The target is a bacterial toxin of the BrnT family.

Target sequence: MLFEWDELKNLRNVQKHGISFEDAARIFEQPALTYFDRGGPYGEDRYIAIGFVGGTLATVVFVQRGEQLTRIISARKATRQEERQYERGY

Starting binder sequence: HLETLLRILEQQLALIREPTPQNIRIARFMLRQAEEAVREAAEQVRREPTEENVRLYEAIVEIARQIRERLEELEQ

Predicted complex (target, then binder):
Amino acid sequence: MLFEWDELKNLRNVQKHGISFEDAARIFEQPALTYFDRGGPYGEDRYIAIGFVGGTLATVVFVQRGEQLTRIISARKATRQEERQYERGY
Amino acid sequence: HLETLLRILEQQLALIREPTPQNIRIARFMLRQAEEAVREAAEQVRREPTEENVRLYEAIVEIARQIRERLEELEQ
């Protein structure tokens, strides 16, 4: 699996959320709760993964570009509601 | 949309191996997604019975079967 991102967005994400997109990519190394983001921009199929990045439960928004390329859009710590989703599996 | 979901489900299924409570919950979530995708793909075939749509439908049915089988294994 290969990853890409906008480097300026990566830097902003570190400043705002303390998570680099390099680290966020590790969410795909373990099972994660992954679902379609119905609220995403028109013409773009965004997905949301809730899972662990190291010891932190995180939420990563991404777009799949072909079979092997994943574009990371944003990453942050999971909210309390997202933690409950992860624990229940829905 | 459906093609992307199929790839995501295949990737996630490859990671789900140990019978942990969390893996069981994730597998159940995946099965619900796959079953919904089967219905959506079936509707797509009914509207537009192309070879591509039929192949997509068949692939989604197969991944749903694999997820169900894995879930049964995990719950033993």
């Amino acid at each position: 699996m290969l990853f890409e991102w906008d480097e300026l967005k990566n830097l902003r994400n570190v400043q705002k959320h303390g998570i680099s997109f390099e680290d966020a990519a590790r969410i795909f190394e373990q099972p994660a709760l992954t679902y379609f983001d119905r609220g995403g921009p028109y013409g773009e199929d965004r997905y949301i993964a809730i899972g662990f990045v190291g010891g932190t439960l995180a939420t990563v928004v991404f777009v799949q570009r072909g079979e092997q390329l994943t574009r990371i859009i944003s990453a942050r710590k999971a909210t309390r509601q997202e933690e409950r989703q992860y624990e229940r599996g829905y | 949309h459906l093609e992307t979901l199929l790839r995501i489900l295949e990737q996630q299924l490859a990671l789900i191996r140990e019978p942990t409570p969390q893996n069981i919950r994730i597998a159940r979530f995946m099965l619900r997604q796959a079953e919904e995708a089967v219905r959506e793909a079936a509707e797509q075939v009914r509207r537009e019975p192309t070879e591509e749509n039929v192949r997509l439908y068949e692939a989604i049915v197969e991944i749903a079967r694999q997820i169900r089988e894995r879930l049964e294994e995990l719950e033993q």

All structures and binding effects described here are model predictions, and none is an experimental finding.

Trial 1 makes the substitution Q33H in the binder's second helix, and it is predicted to destabilize the complex. In the starting design, which is the running best, Gln33 forms a hydrogen bond to the backbone of Thr34 in a target strand. Histidine can also form hydrogen bonds, but its rigid ring offers them at a different distance and angle from glutamine's flexible amide, so it may miss this partner. The variant has no reliable modelled placement on the target, which leaves that explanation untested. Gln33 stays.

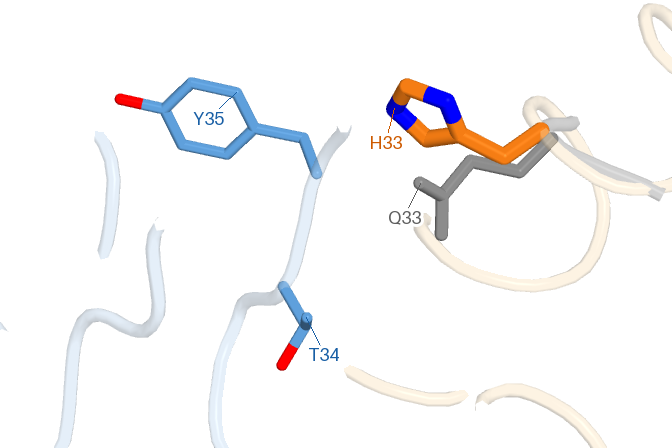
Q33H near target Thr34 and Tyr35, with the old side chain in gray, the new one in orange and the target's residues in blue. The close-ups each come from a single predicted structure, whose polar contacts are dashed; the text goes by what most predictions agree on, which may be fewer bonds.

Trial 2 combines T4S and R25K, and the short version is that binding is likely much worse. Thr4, in the binder's first helix, rests against target Tyr47 and Gln64. Arg25, in the second, lies along target Glu87 and Arg88 and hydrogen-bonds to the Glu87 backbone. Both substitutions are conservative: serine keeps the hydroxyl and lysine keeps the positive charge. Even so, the variant's position on the target is uncertain, and this trial alone cannot divide the blame.

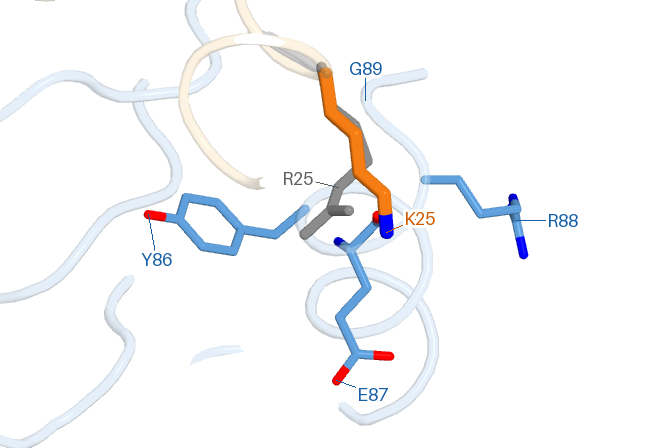
R25K beside target Tyr86, Glu87, Arg88 and Gly89, with the variant laid onto the earlier design's pose.

Trial 3 takes R25K alone, and the variant should bind far less tightly than the running best. Again no dependable arrangement emerges. Arginine's flat guanidinium group offers more hydrogen-bond donors and a broader surface than lysine's amine, and the starting design may rely on these near target Glu87 and Arg88. In this background, R25K is enough to produce a large predicted loss without T4S, and the starting design remains the running best.

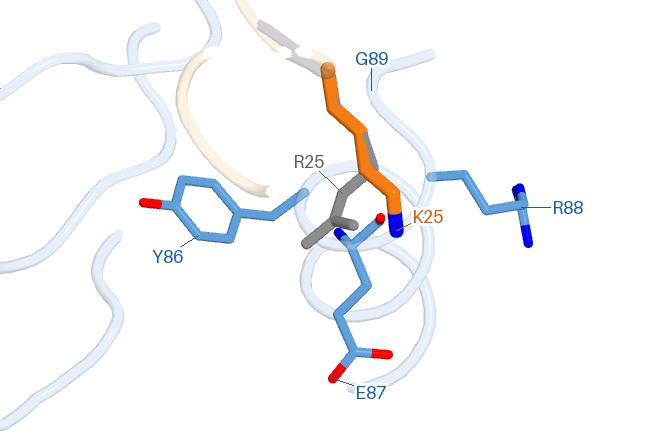
R25K alone, superimposed on the earlier design's pose, with target Tyr86, Glu87, Arg88 and Gly89.

Trial 4 pairs R32V with Q33R, which is predicted to destabilize the complex severely. These neighbors in the binder's second helix both hydrogen-bond to target backbone, Arg32 at Gly89 and Gln33 at Thr34. Valine has no polar group with which to continue the first interaction, while arginine brings extra length and a charge to the second. Either could disturb the fit, but the complex is too poorly defined to tell, and neither is kept.

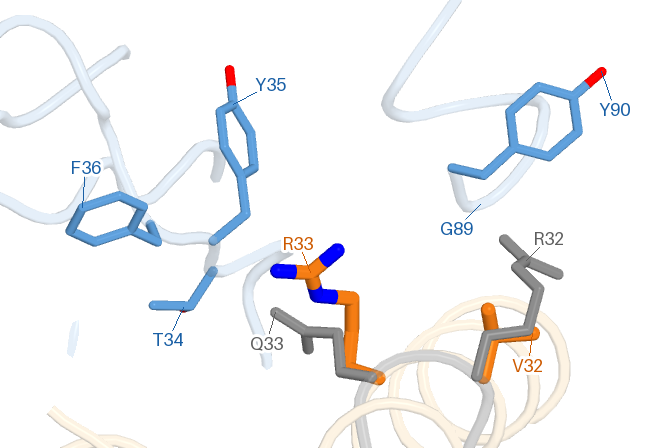
R32V and Q33R near target Thr34, Tyr35, Phe36, Gly89 and Tyr90.

Trial 5 introduces H1Y at the binder's amino terminus, and the prediction is likely worse binding. His1 lies against target Phe36, and its backbone forms a hydrogen bond with target Tyr47. A tyrosine might seem well suited to such aromatic company, and the backbone itself is chemically unchanged. Yet the variant finds no convincing placement, so the contacts do not explain the loss.

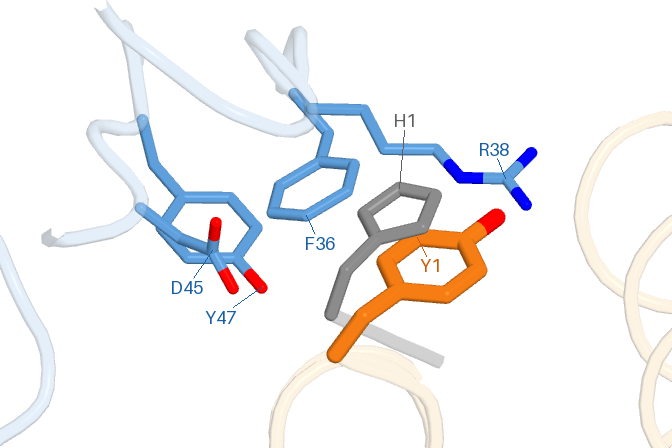
H1Y among target Phe36, Arg38, Asp45 and Tyr47.

In trial 6, H1Y is joined by I16V, and this variant should bind less tightly than the running best. Ile16 sits in the loop after the binder's first helix and touches target Pro31. Valine is shorter by one carbon and could loosen that nonpolar contact, although the uncertain geometry cannot confirm it. Since H1Y is unfavorable by itself, the result says little about valine except that it brings no rescue.

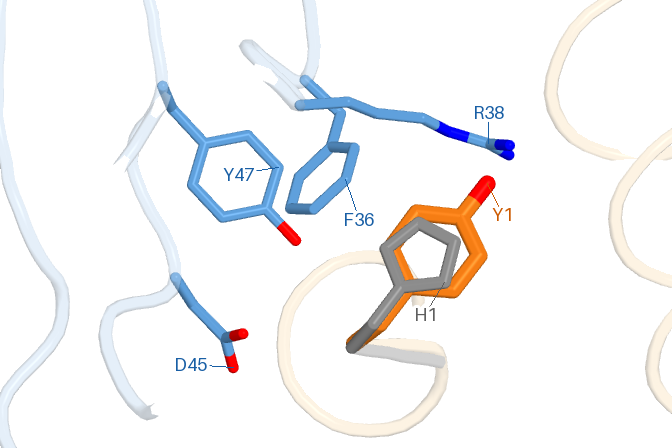
H1Y from the double variant, with target Phe36, Arg38, Asp45 and Tyr47.

Trial 7 tests H1V, and the modelled outcome is a less stable complex. Valine replaces the ring beside target Phe36 with a small, branched hydrocarbon, and the binder again has no well-defined position. Both a larger aromatic residue and a smaller aliphatic one have now fared worse than histidine. This suggests that its particular combination of a compact ring and polar nitrogens suits the site, and His1 is retained.

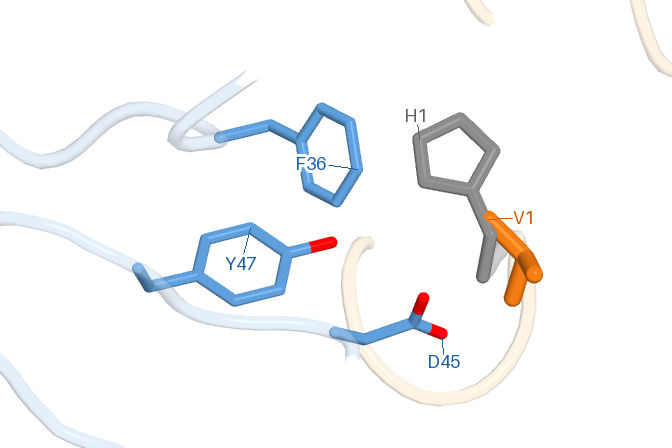
H1V overlaid on the earlier design's pose, near target Phe36, Asp45 and Tyr47.

Trial 8 combines T4S and Q11V in the binder's first helix, and binding is likely much better. Ser4 keeps threonine's contact with target Tyr47, and it now hydrogen-bonds to the backbone of target Gln64, where threonine merely lay alongside that residue. Removing the methyl group may free the hydroxyl to turn toward this partner. Val11 touches target Met1, just as glutamine did.

Other binder residues adjust as well. Arg7 gains contact with target Gln64 and a hydrogen bond to the Glu67 backbone, and Gln12 settles against target Ala32. In the second helix, Arg25 loses its close contact with target Glu87 but keeps the hydrogen bond, while Arg32 loses its bond to target Gly89. The first helix appears better seated, though this trial cannot credit either substitution separately. Both are carried forward in the new running best.

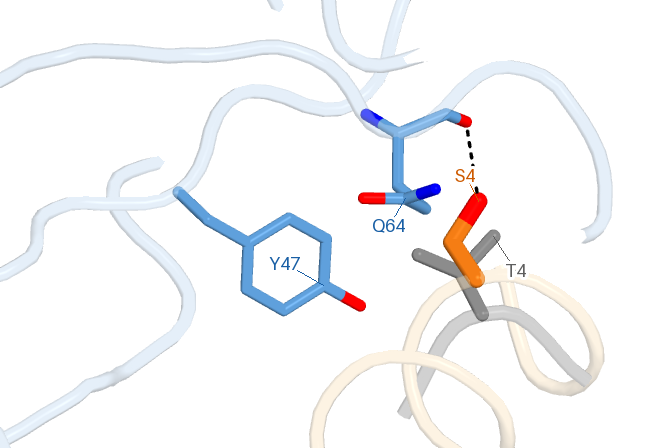
T4S beside target Tyr47 and Gln64.

Trial 9 makes F29S and Q33E, and the variant should bind less tightly than the running best. Phe29, in the binder's second helix, spreads its ring across target Leu33, Tyr35, Gly89 and Tyr90, whereas serine only grazes Leu33 and Gly89. Glu33 loses the hydrogen bond to the target's Thr34 backbone and just brushes Thr34 and Tyr35. A charged carboxylate cannot donate a hydrogen bond as an amide can, which may account for that loss. Binder Leu5 gains contact with target Tyr47, and Arg32 recovers its bond to target Gly89, but these apparently do not compensate. The pair is dropped.

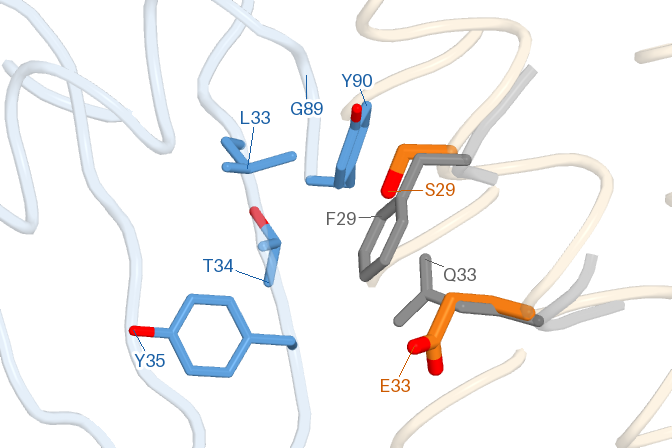
F29S and Q33E with target Leu33, Thr34, Tyr35, Gly89 and Tyr90.

Trial 10 brings together L15G and Q22F, with a sharp destabilization of the complex as the predicted outcome. Leu15, late in the binder's first helix, covers target Glu29, Gln30 and Pro31. Glycine removes that side chain entirely and also tends to weaken helices. Gln22, in the second helix, hydrogen-bonds to the backbone of target Tyr86, which a phenylalanine side chain cannot do. Each is a plausible cause, but with no trustworthy model of the bound variant they remain unresolved.

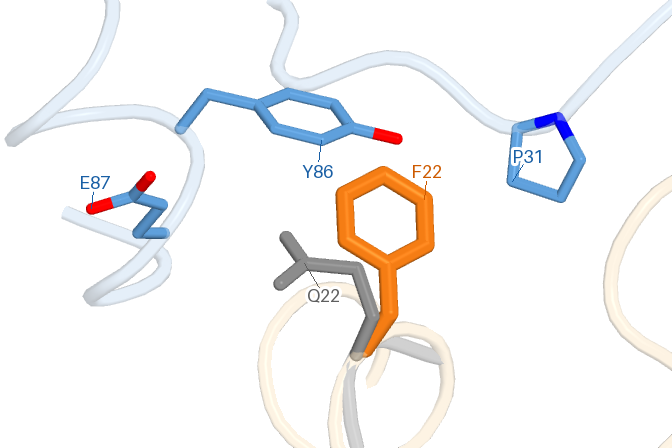
Q22F placed onto the earlier design's pose, near target Pro31, Tyr86 and Glu87.

Trial 11 pairs H1M with I8T, and the forecast is much worse binding. In the running best, His1 touches target Phe36 and hydrogen-bonds to Tyr47 through both its backbone and its side chain. Methionine lacks the ring nitrogens for the latter bond. Ile8, in the first helix, nestles among target Thr34, Tyr47, Phe62 and Gln64, all on strands. Threonine is smaller and would bring a hydroxyl into this partly aromatic patch. The variant's placement is unreliable, so the cost of I8T cannot be separated from that of replacing His1 again.

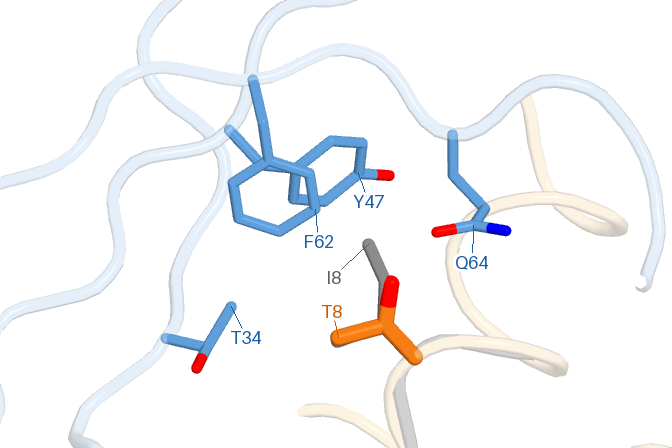
I8T set onto the earlier design's pose, among target Thr34, Tyr47, Phe62 and Gln64.

Trial 12 introduces I26F in the binder's second helix, and the variant should bind more tightly than the running best. Isoleucine reaches only target Pro31 and Ala32. Phenylalanine keeps those contacts and extends to Leu33, Tyr86 and Gly89, bridging that loop and the target's carboxyl-terminal region. The ring probably fills space that isoleucine leaves open, burying more nonpolar surface. Nearby, binder Gln22 shifts its contact from target Tyr86 to Glu87, and in the first helix Leu5 meets target Tyr47. I26F joins T4S and Q11V in the running best.

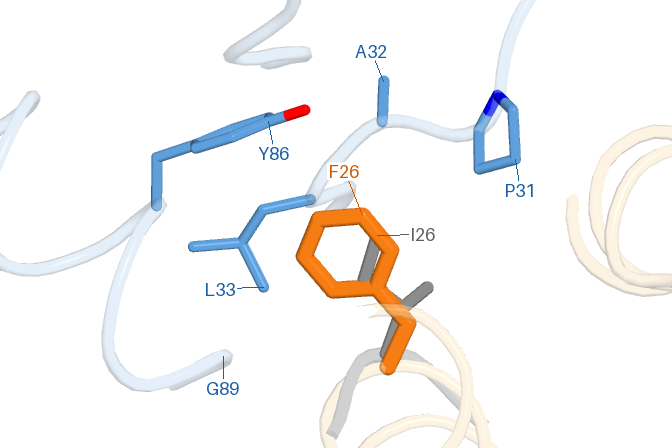
I26F with target Pro31, Ala32, Leu33, Tyr86 and Gly89.

Trial 13 restores the original glutamine with V11Q, which is predicted to leave the stability of the complex essentially unchanged. Either side chain touches target Met1. Binder Arg7 loses its hydrogen bond to the target's Glu67 backbone, and Gln12 its close contact with target Ala32, without evident cost. This points to T4S as the likelier source of the gain in trial 8, although the comparison is indirect because Phe26 is now present. The running best keeps Val11.

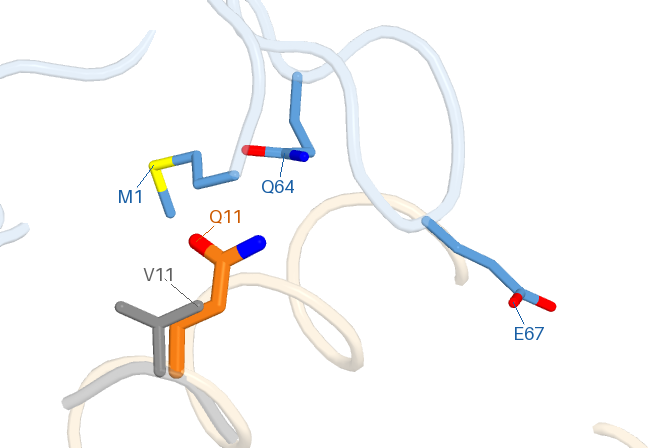
V11Q near target Met1, Gln64 and Glu67.

Trial 14 combines Q22N and F26M, and in short, binding is likely far worse. Asparagine retains the amide of binder Gln22 on a shorter stem, which may not reach the backbone of target Tyr86. Methionine is nonpolar but narrow and flexible, and may fail to cover the surface that Phe26 spans between target Pro31 and Gly89. These are inferences from the running best, since the variant cannot be positioned with confidence. Neither substitution is adopted.

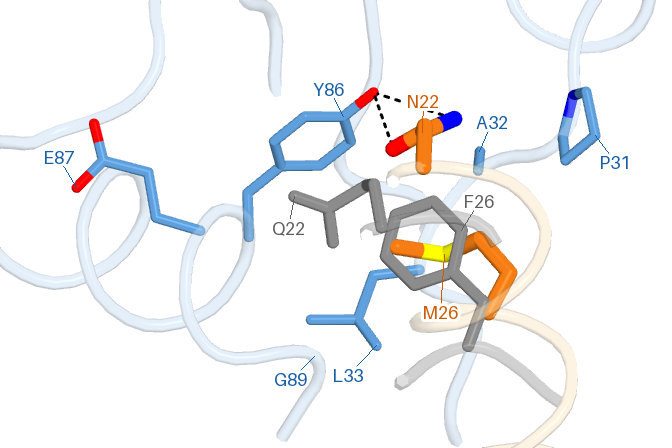
Q22N and F26M near target Pro31, Ala32, Leu33, Tyr86, Glu87 and Gly89.

Trial 15 makes F29A alone, and the variant should bind much less tightly than the running best. Phe29 here lies against target Leu33, Tyr35 and Tyr90, while alanine manages only a faint touch on Gly89. Binder Gln22 regains contact with target Tyr86, to little apparent benefit. Alanine is comfortable in a helix, so the loss most likely reflects the missing ring and the hydrophobic surface it covered. This agrees with the poor showing of the serine variant in trial 9, and Phe29 stays.

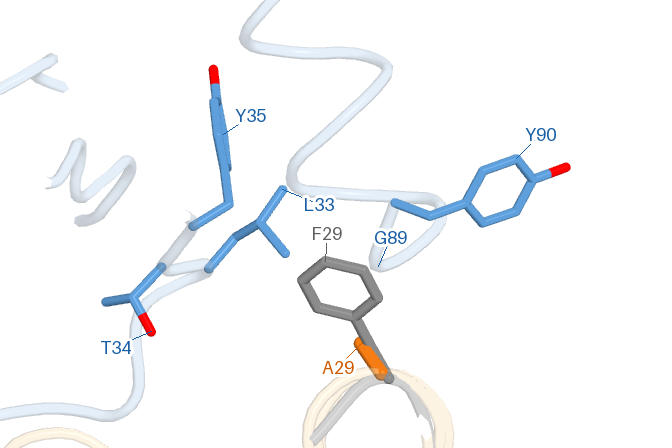
F29A with target Leu33, Thr34, Tyr35, Gly89 and Tyr90.

Trial 16 tests V11L, and the computed stability of the complex stays about the same. Leucine touches target Met1 as valine does, and binder Gln12 loses its close contact with target Ala32. Glutamine, valine and leucine all fare similarly at this position, suggesting that the contact with Met1 demands little of shape or polarity. Val11 remains in the running best.

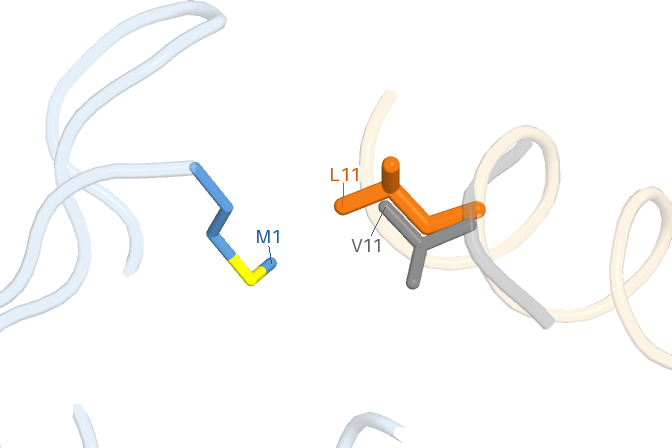
V11L beside target Met1.

Trial 17 pairs Q22K with R32F, and the result is likely worse binding. Lys22 forms a salt bridge with target Glu87 and lies against Tyr86, but gives up glutamine's hydrogen bond to the Tyr86 backbone. Arg32 only skims target Tyr90 in the running best, and Phe32 makes no persistent contact at all. An exposed salt bridge competes with water and may be a poor exchange for a well-placed hydrogen bond, while an unburied phenylalanine could carry its own cost. The two effects are not separated, and both substitutions are set aside.

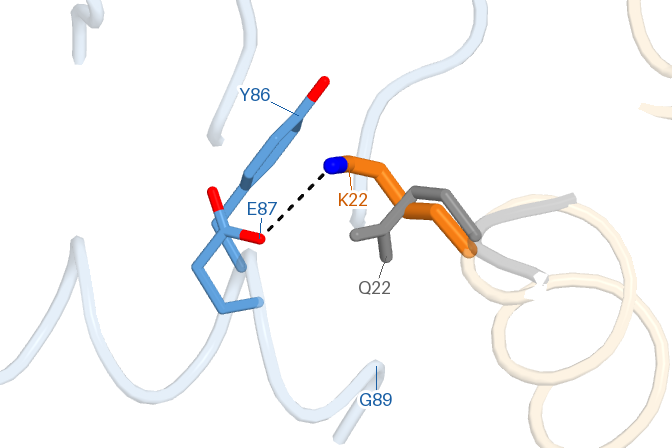
Q22K near target Tyr86, Glu87 and Gly89.

Trial 18 combines R25K and V54R, and the variant should bind more tightly than the running best. Lys25 preserves the hydrogen bond to the target's Glu87 backbone but loses arginine's contact with Arg88. Binder Gln22 moves its contact from target Glu87 back to Tyr86. Position 54, in the binder's third helix, has no lasting contact with the target as either valine or arginine, and the contacts do not explain the improvement.

R25K was strongly unfavorable in the starting design, so its effect appears to depend on the rest of the sequence. Ser4 and Phe26 may secure the binder enough to accommodate lysine, or Arg54 may help indirectly through the binder's own fold or charge. Neither substitution can be credited alone, and both are carried forward.

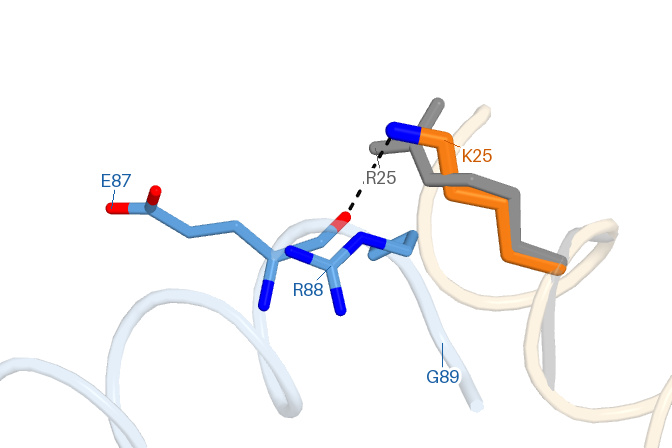
R25K with target Glu87, Arg88 and Gly89.

This variant is the best design overall. It carries T4S, Q11V, R25K, I26F and V54R, has a confidently modelled interface, and is predicted to bind far better than the starting design.

Final binder sequence: HLESLLRILEVQLALIREPTPQNIKFARFMLRQAEEAVREAAEQVRREPTEENRRLYEAIVEIARQIRERLEELEQ

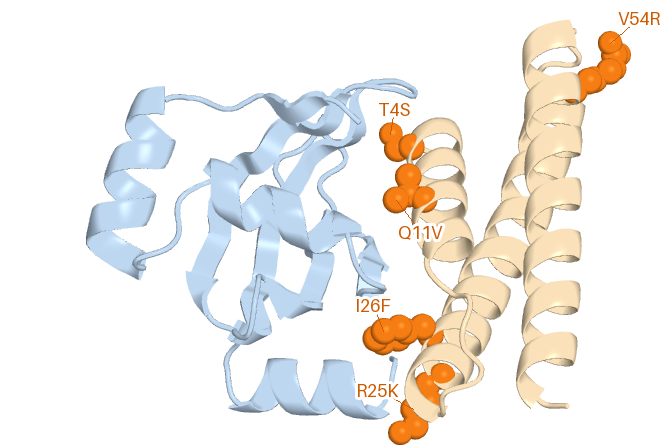
The whole final complex, with the target in pale blue, the binder in pale orange and the side chains that differ from the start as orange spheres.

Against this target, the predictions favor two binder helices that combine nonpolar coverage with hydrogen bonds to the target's backbone. The clearest single-substitution evidence is for large aromatic side chains in the second helix: Phe26 spanning target Pro31 to Leu33 together with Tyr86 and Gly89, and Phe29 covering Leu33, Tyr35 and Tyr90. Along the first helix, the favored design keeps hydrophobic Ile8 against target Tyr47 and Phe62, and Leu15 over Pro31, although both were changed only alongside another residue.

Around this core, the predictions favor polar side chains of suitable reach: histidine at position 1 by target Tyr47, a small serine at 4 for the Gln64 backbone, and glutamines at 22 and 33 for the Tyr86 and Thr34 backbones. Position 25 supplies a positively charged donor to the Glu87 backbone, with lysine succeeding only in the later design that also carries Arg54. Position 11 is tolerant. The changes to avoid are shrinking the nonpolar anchors, replacing His1, and trading backbone hydrogen bonds for bulk or charge, and even a conservative substitution needs judging in the sequence that will carry it.